Nanobody variants against a DUF488 domain-containing protein

The starting design is a 120-residue nanobody that sits against helices and adjoining loops of a DUF488 domain-containing protein, using all three CDRs and part of its framework.

Target sequence: MSAKVPNTNVRLKRAYETPAADDGARILVDRLWPRAVSKQALALDKWMKDIAPSTGLRRWFEHDPGRWHEFCRRYAAEVQEHQDLLDELRARARKGRITLVFSARDEVHNDAVALRDFILHGLADREDAKVQRK

Starting design: EVQLVESGGGLVQAGGSLRLSCAASGFTSIIRYADWYRQAPGKQRVVVASISLDGFPQYSNSVKGRFTISRDNAKNTVYLQMNSLKPEDTAVYYCAAISSFRGRSLGGYWGQGTQVTVSS

Computed backbone of the complex, before any changes:
């Protein structure tokens, strides 16, 4: 039985917000470096660019709210091909807080939000809080 | 088969509060993501709040600190508590949701909307 990831252990922050001491491990999850932000300002523990959505998927989505559900489905499939990276994020988050750092202006519908869900609840084919648990 | 039904809208004085509900029926699993959107007259529909399965909320800057999204998974229902209402909050409010990433809907499921009118 694997330990659950505590939901308070996965924080989200835009790259332009001030780092906090209790952010834990700060992990940039964008494919591209945030514009006009220095390495010192980001204070990253890791840049995990390969967990980010492919360029094609990001361009297709363009933060269109009508595409959010399909984006999440497609992104989950891409993350499945990087299960080792997802497993690393889950392992870190079990041991302490991590902060997923992202640059998107849409704080509601972005890849970091989806990735947090994948860390906490697993990938897309788990239709499961109600069905598996009665 | 699958429905989202919003309720709780109405007319309220500026500074007042309302609580919106979005009840899900016909779903085979608990809502995974839910959003509240609003559409003011003559404007585009915009997101105001989102909530994940574990109850993690996100808010647009225009409502942060005033609105609280929450959920009751036993009832498969999502709520929007709206405090300190302003005339600018006047809009039709829509609930949108997914229960699974398996499916064909790109936009997920939408309710019919509930009117909120804030008088000055």
């Amino acid at each position: 039985m694997s330990a659950k990831v505590p939901n308070t252990n996965v924080r989200l922050k835009r790259a332009y917000e001030t780092p906090a001491a209790d952010d834990g491990a700060r992990i940039l999850v964008d494919r591209l470096w945030p514009r006009a932000v220095s390495k010192q300002a980001l204070a990253l523990d890791k840049w995990m660019k390969d967990i980010a959505p492919s360029t094609g998927l990001r361009r297709w989505f363009e933060h269109d709210p009508g595409r959010w559900h399909e984006f999440c489905r497609r992104y989950a499939a891409e993350v499945q091909e990087h299960q080792d990276l997802l497993d690393e994020l889950r392992a870190r988050a079990r041991k302490g807080r991590i902060t997923l750092v992202f640059s998107a202006r849409d704080e509601v519908h972005n890849d970091a939000v989806a990735l947090r869900d994948f860390i906490l609840h697993g990938l897309a084919d788990r239709e499961d809080a109600k069905v598996q648990r009665k | 088969e699958v429905q989202l039904v919003e309720s709780g809208g109405g007319l309220v004085q500026a500074g007042g509060s309302l609580r919106l509900s979005c009840a899900a029926s016909g779903f085979t699993s608990i809502i995974r993501y839910a959003d509240w959107y609003r559409q003011a007259p003559g404007k585009q529909r915009v997101v105001v709040a989102s909530i994940s399965l574990d109850g993690f909320p996100q808010y647009s800057n225009s409502v942060k600190g005033r609105f609280t999204i929450s959920r009751d998974n036993a009832k498969n229902t999502v709520y929007l508590q709206m405090n300190s209402l302003k005339p600018e909050d006047t809009a039709v409010y829509y609930c949108a949701a997914i229960s699974s990433f398996r499916g064909r809907s790109l936009g997920g499921y939408w309710g019919q909307g509930t009117q909120v009118t804030v008088s000055s």

Numbering is sequential along each chain and follows no antibody scheme. Binder residues R32, D54 and R102 form salt bridges with target D117, R116 and D125, respectively. Binder D35, V47 and Q58 gather around the target loop carrying V108 and H109, while F101 in CDR3 rests on target C72, R73 and F118. All structures and outcomes here are computed predictions, not measurements.

1. With D35Y in place, the binder is predicted to underperform the running best, here the starting design. D35 in CDR1 hydrogen-bonds to target H109, whereas the tyrosine variant cannot be placed reliably on the target. A large ring probably fits poorly where a short polar side chain meets the histidine. D35 stays.

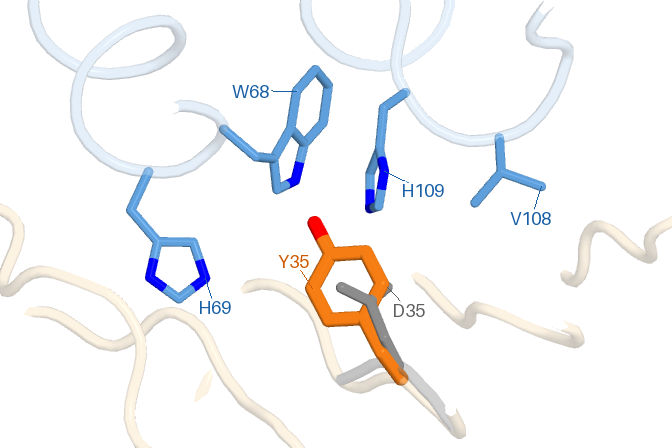
D35Y laid onto the earlier design's pose near target W68, H69, V108 and H109, with the old side chain gray, the new one orange and target residues blue. Dashes in these pictures mark polar contacts in a single prediction; the text follows the consensus of the predictions, so the two can differ.

2. Computationally, the binder carrying S29P and D54F binds less well than the running best. S29 in CDR1 only grazes target E127 and K130. D54 in CDR2 hydrogen-bonds to target N7, lies against N7 and H121, and pairs with R116. The variant has no dependable pose. Losing the charge pair is a plausible cause, but proline may also distort CDR1, and the two effects cannot be separated. Neither replacement is kept.

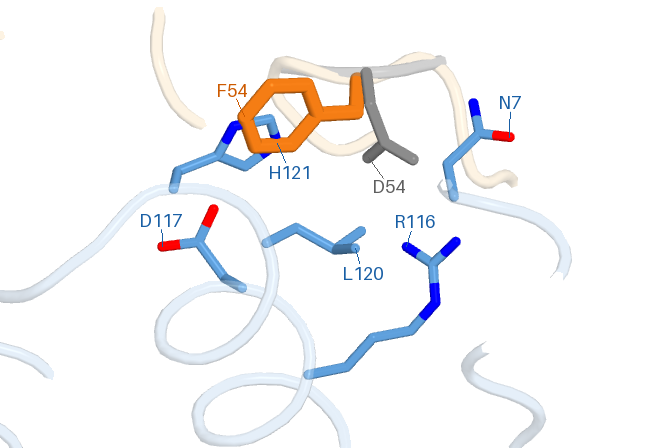
D54F laid onto the earlier design's pose, with target N7, R116 and H121.

3. For the Q58K variant, predicted binding to the target deteriorates. Q58 in CDR2 hydrogen-bonds to the backbone of target E107 and leans on V108. With lysine, no clear binding arrangement emerges. Although E107 is acidic, the original contact is with its backbone, and a charged tip may be poorly accommodated beside the nonpolar valine. The replacement is dropped.

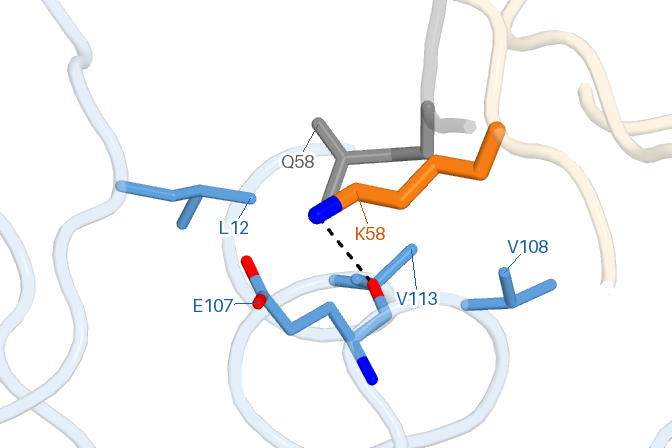
Q58K beside target L12, E107, V108 and V113.

4. Engineered into the running best, Q58L is predicted to tighten binding greatly. Leucine gives up the hydrogen bond to the target's E107 backbone, keeps the contact with V108 and adds one with V113. The two valines offer a hydrophobic surface, and covering it appears to be worth much more than glutamine's polar contact. This variant becomes the running best.

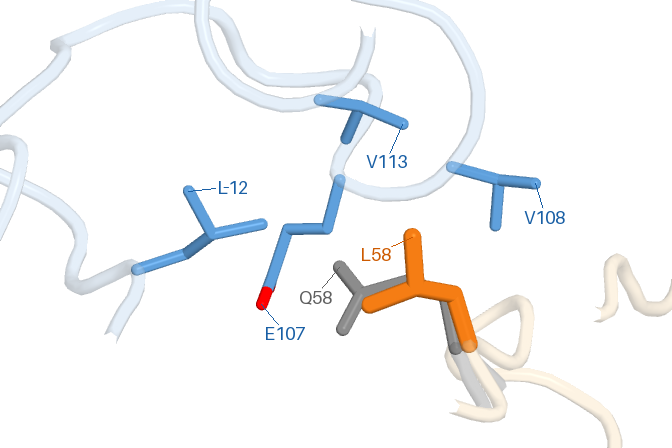
Q58L beside target L12, E107, V108 and V113.

5. With D54T in place, the binder is expected to fall far short of the running best. Binder D54 touches target N7 and forms a salt bridge with R116, and the threonine variant finds no convincing pose. Threonine is small and polar but uncharged, which suggests that polarity alone cannot stand in for a carboxylate facing arginine. D54 is retained.

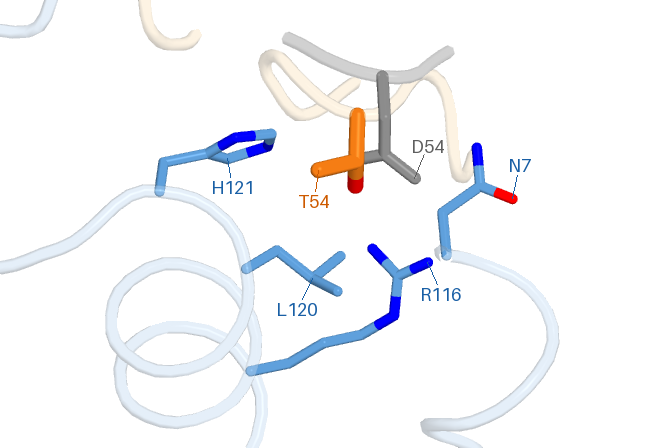
D54T laid onto the earlier design's pose, with target N7, R116, L120 and H121.

6. In the computed comparison, the binder carrying G108Y binds less favorably than the running best. The backbone of G108 in CDR3 hydrogen-bonds to target H69. Tyrosine lies against that histidine instead, and binder F101 loses touch with target A76. A bulky residue in place of flexible glycine may shift the loop, though the contacts do not establish the cause. G108 stays.

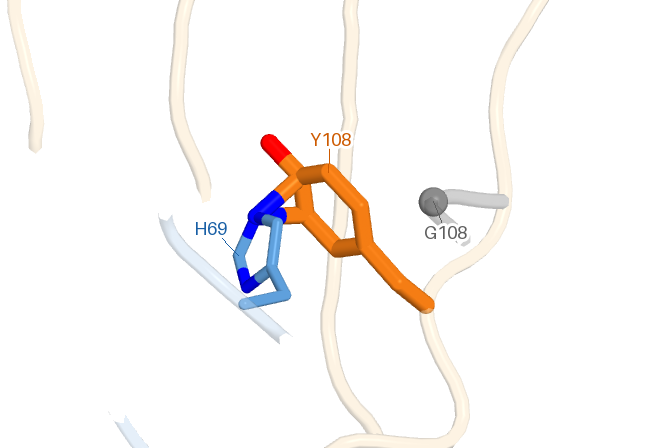
G108Y next to target H69.

7. For the G103A variant, modelled binding is essentially unchanged. Glycine and alanine at this CDR3 position both merely brush target R73, so the added methyl group has little to act on. The backbone hydrogen bond from binder G108 to target H69 disappears without evident cost, suggesting that it contributes little. The replacement is not carried forward.

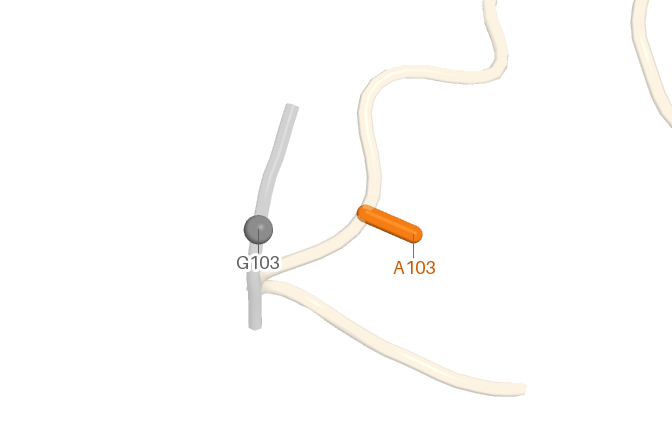
G103A with the old binder laid onto the new pose and no target residue close enough to be drawn.

8. Introduced into the running best, R32Q loosens predicted binding sharply. R32 in CDR1 forms a salt bridge with target D117 and hydrogen-bonds to the backbone of G122 and A124. The glutamine variant's position on the target is uncertain. Shorter and neutral, glutamine probably cannot reproduce arginine's combination of charge, reach and several hydrogen-bond donors. R32 remains.

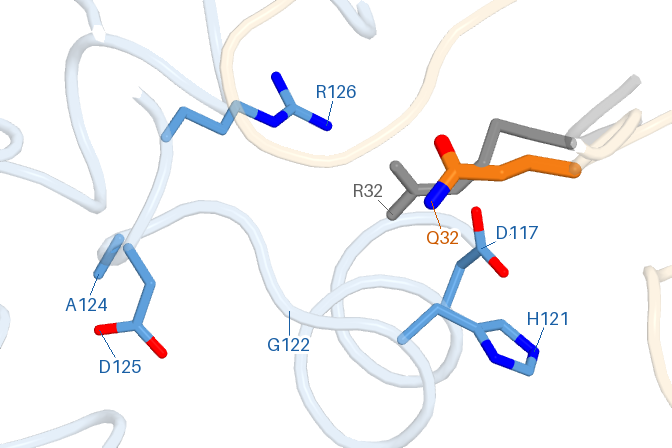
R32Q among target D117, H121, G122, A124 and D125.

9. With Y33I in place, the binder is predicted to outbind the running best. Y33 in CDR1 hydrogen-bonds to the backbone of target V113 and rests against V113 and D117. Isoleucine keeps only the D117 contact, and binder G108 loses its hydrogen bond to target H69. However, neighboring binder R32 now settles against target D117 and H121, so the smaller side chain may help by letting the arginine seat more closely. Y33I joins Q58L in the running best.

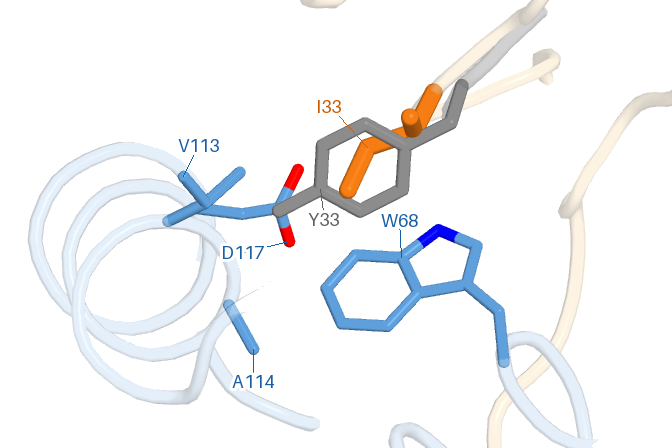
Y33I near target W68, V113, A114 and D117.

10. Computationally, the binder carrying F101Y binds comparably to the running best. F101 in CDR3 nestles among target C72, R73, A76 and F118, while tyrosine holds no consistent contact with the target. The contacts do not explain why this loss costs so little. The running best keeps F101.

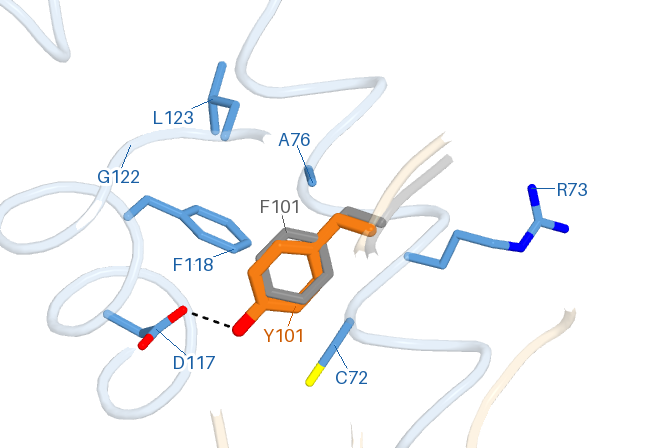
F101Y with target C72, R73, A76 and F118.

11. For the D54Y variant, binding is expected to deteriorate severely. Aspartate's contact with target N7 and salt bridge to R116 give way to a complex that cannot be modelled with confidence. Small threonine and large tyrosine both fare badly at this binder position, which points to the missing negative charge more than to size. D54 again stays.

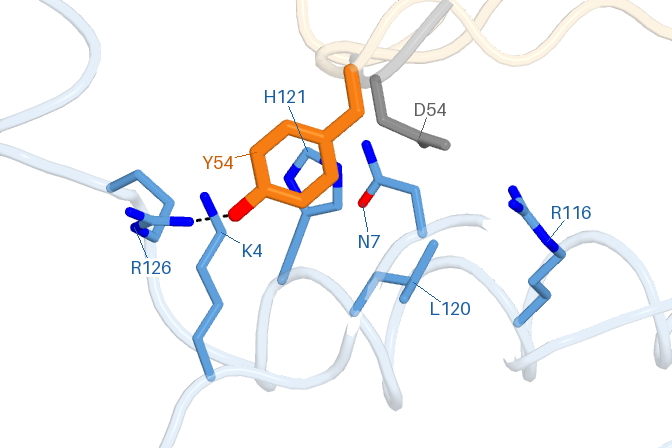
D54Y with target N7, R116, L120 and H121.

12. Built into the running best together, S52Y and G103P tighten predicted binding. S52 in CDR2 scarcely reaches target R116, whereas tyrosine hydrogen-bonds to W68 and lies across V113 and D117. In CDR3, G103 has a backbone hydrogen bond to target R73 in the running best, and proline leaves only a glancing contact. Elsewhere, binder I33 gains contact with target C72, binder F56 meets target L12, and binder D54 hydrogen-bonds to target N7. Binder R32 and I98 lose their packing against target H121 and C72, respectively. Tyrosine plausibly fills unused space and proline may stiffen its loop, but neither is tested alone. Both are carried forward.

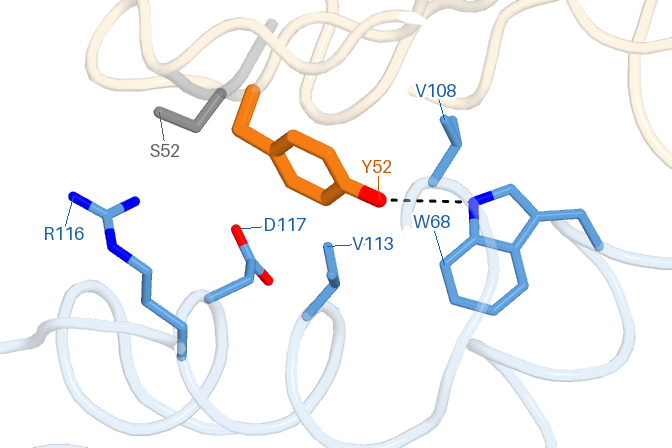
S52Y with target W68, V113, R116 and D117.

13. With I98L in place, the binder is predicted to match the running best. Either side chain at this CDR3 position rests on target H69, as might be expected of two similarly sized hydrophobic residues. A new hydrogen bond from binder S100 to target D125 brings no clear benefit. I98 is kept.

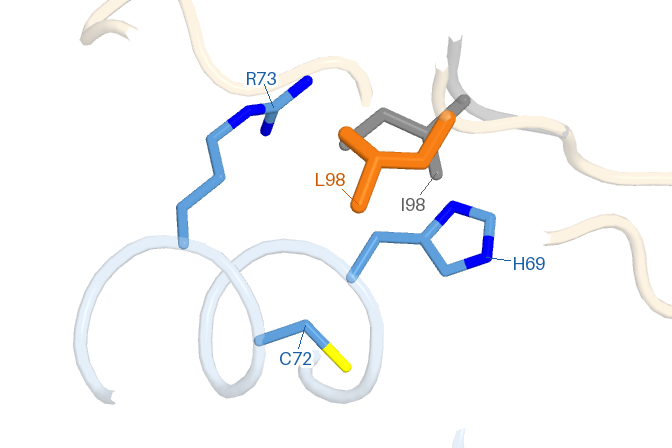
I98L beside target H69, C72 and R73.

14. As modelled, the binder carrying I30Q and P103W binds about as well as the running best. Neither isoleucine nor glutamine at position 30 in CDR1 engages the target steadily. In CDR3, proline's faint contact with target R73 goes, and tryptophan makes no lasting one. Both positions seem peripheral, although offsetting effects cannot be excluded. Neither replacement is adopted.

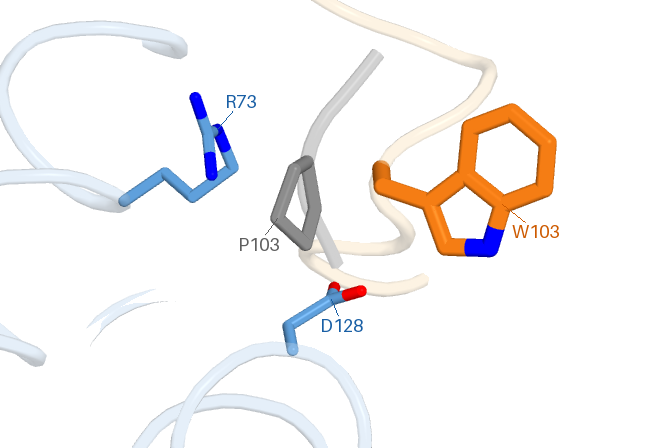
P103W near target R73 and D128.

15. For the I98Y variant, computed binding weakens. Tyrosine still lies against target H69, but the surrounding contacts change. Binder R32 regains target H121 and binder K64 forms a salt bridge with target E107, while binder I33 and F101 lose target C72 and A76, respectively. The larger ring may nudge the binder off this helix in a way that leucine does not. I98 stays.

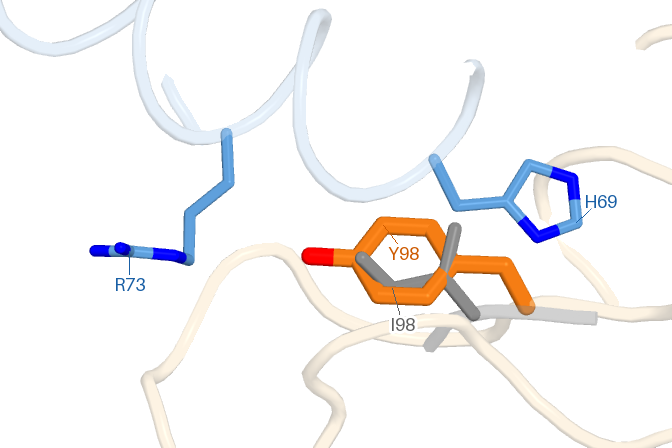
I98Y beside target H69 and R73.

The best design overall is variant 12, which carries Y33I, S52Y, Q58L and G103P. It is predicted to bind far better than the starting design, and its interface is modelled with confidence.

Final design: EVQLVESGGGLVQAGGSLRLSCAASGFTSIIRIADWYRQAPGKQRVVVASIYLDGFPLYSNSVKGRFTISRDNAKNTVYLQMNSLKPEDTAVYYCAAISSFRPRSLGGYWGQGTQVTVSS

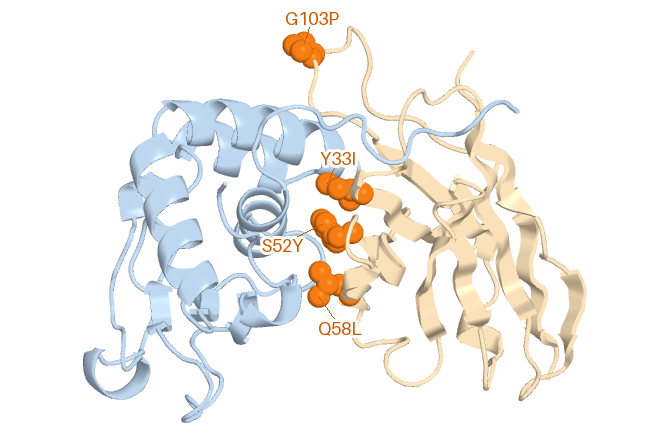
The whole final complex, with the target pale blue, the binder pale orange and the side chains that differ from the start as orange spheres.

The predictions favor a binder with two charged anchors: arginine at 32, facing target D117 and the G122 backbone, and aspartate at 54, facing target R116 and N7. They also prefer aspartate to tyrosine at binder position 35, where it hydrogen-bonds to target H69 and H109 in the final design.

Around these polar contacts, the predictions favor medium-sized hydrophobic side chains on the binder: leucine at 58 over target V108 and V113, isoleucine at 33 against target H69 and C72, and isoleucine or leucine at 98 on target H69. Tyrosine at 52, reaching target W68, is favored in combination with proline at 103. Binder position 101 accepts phenylalanine or tyrosine, and positions 30 and 103 appear permissive. The replacements to avoid, on predicted binding, are those that remove the charge at binder position 32 or 54, put lysine at 58, or bring a bulky tyrosine to 35, 98 or 108.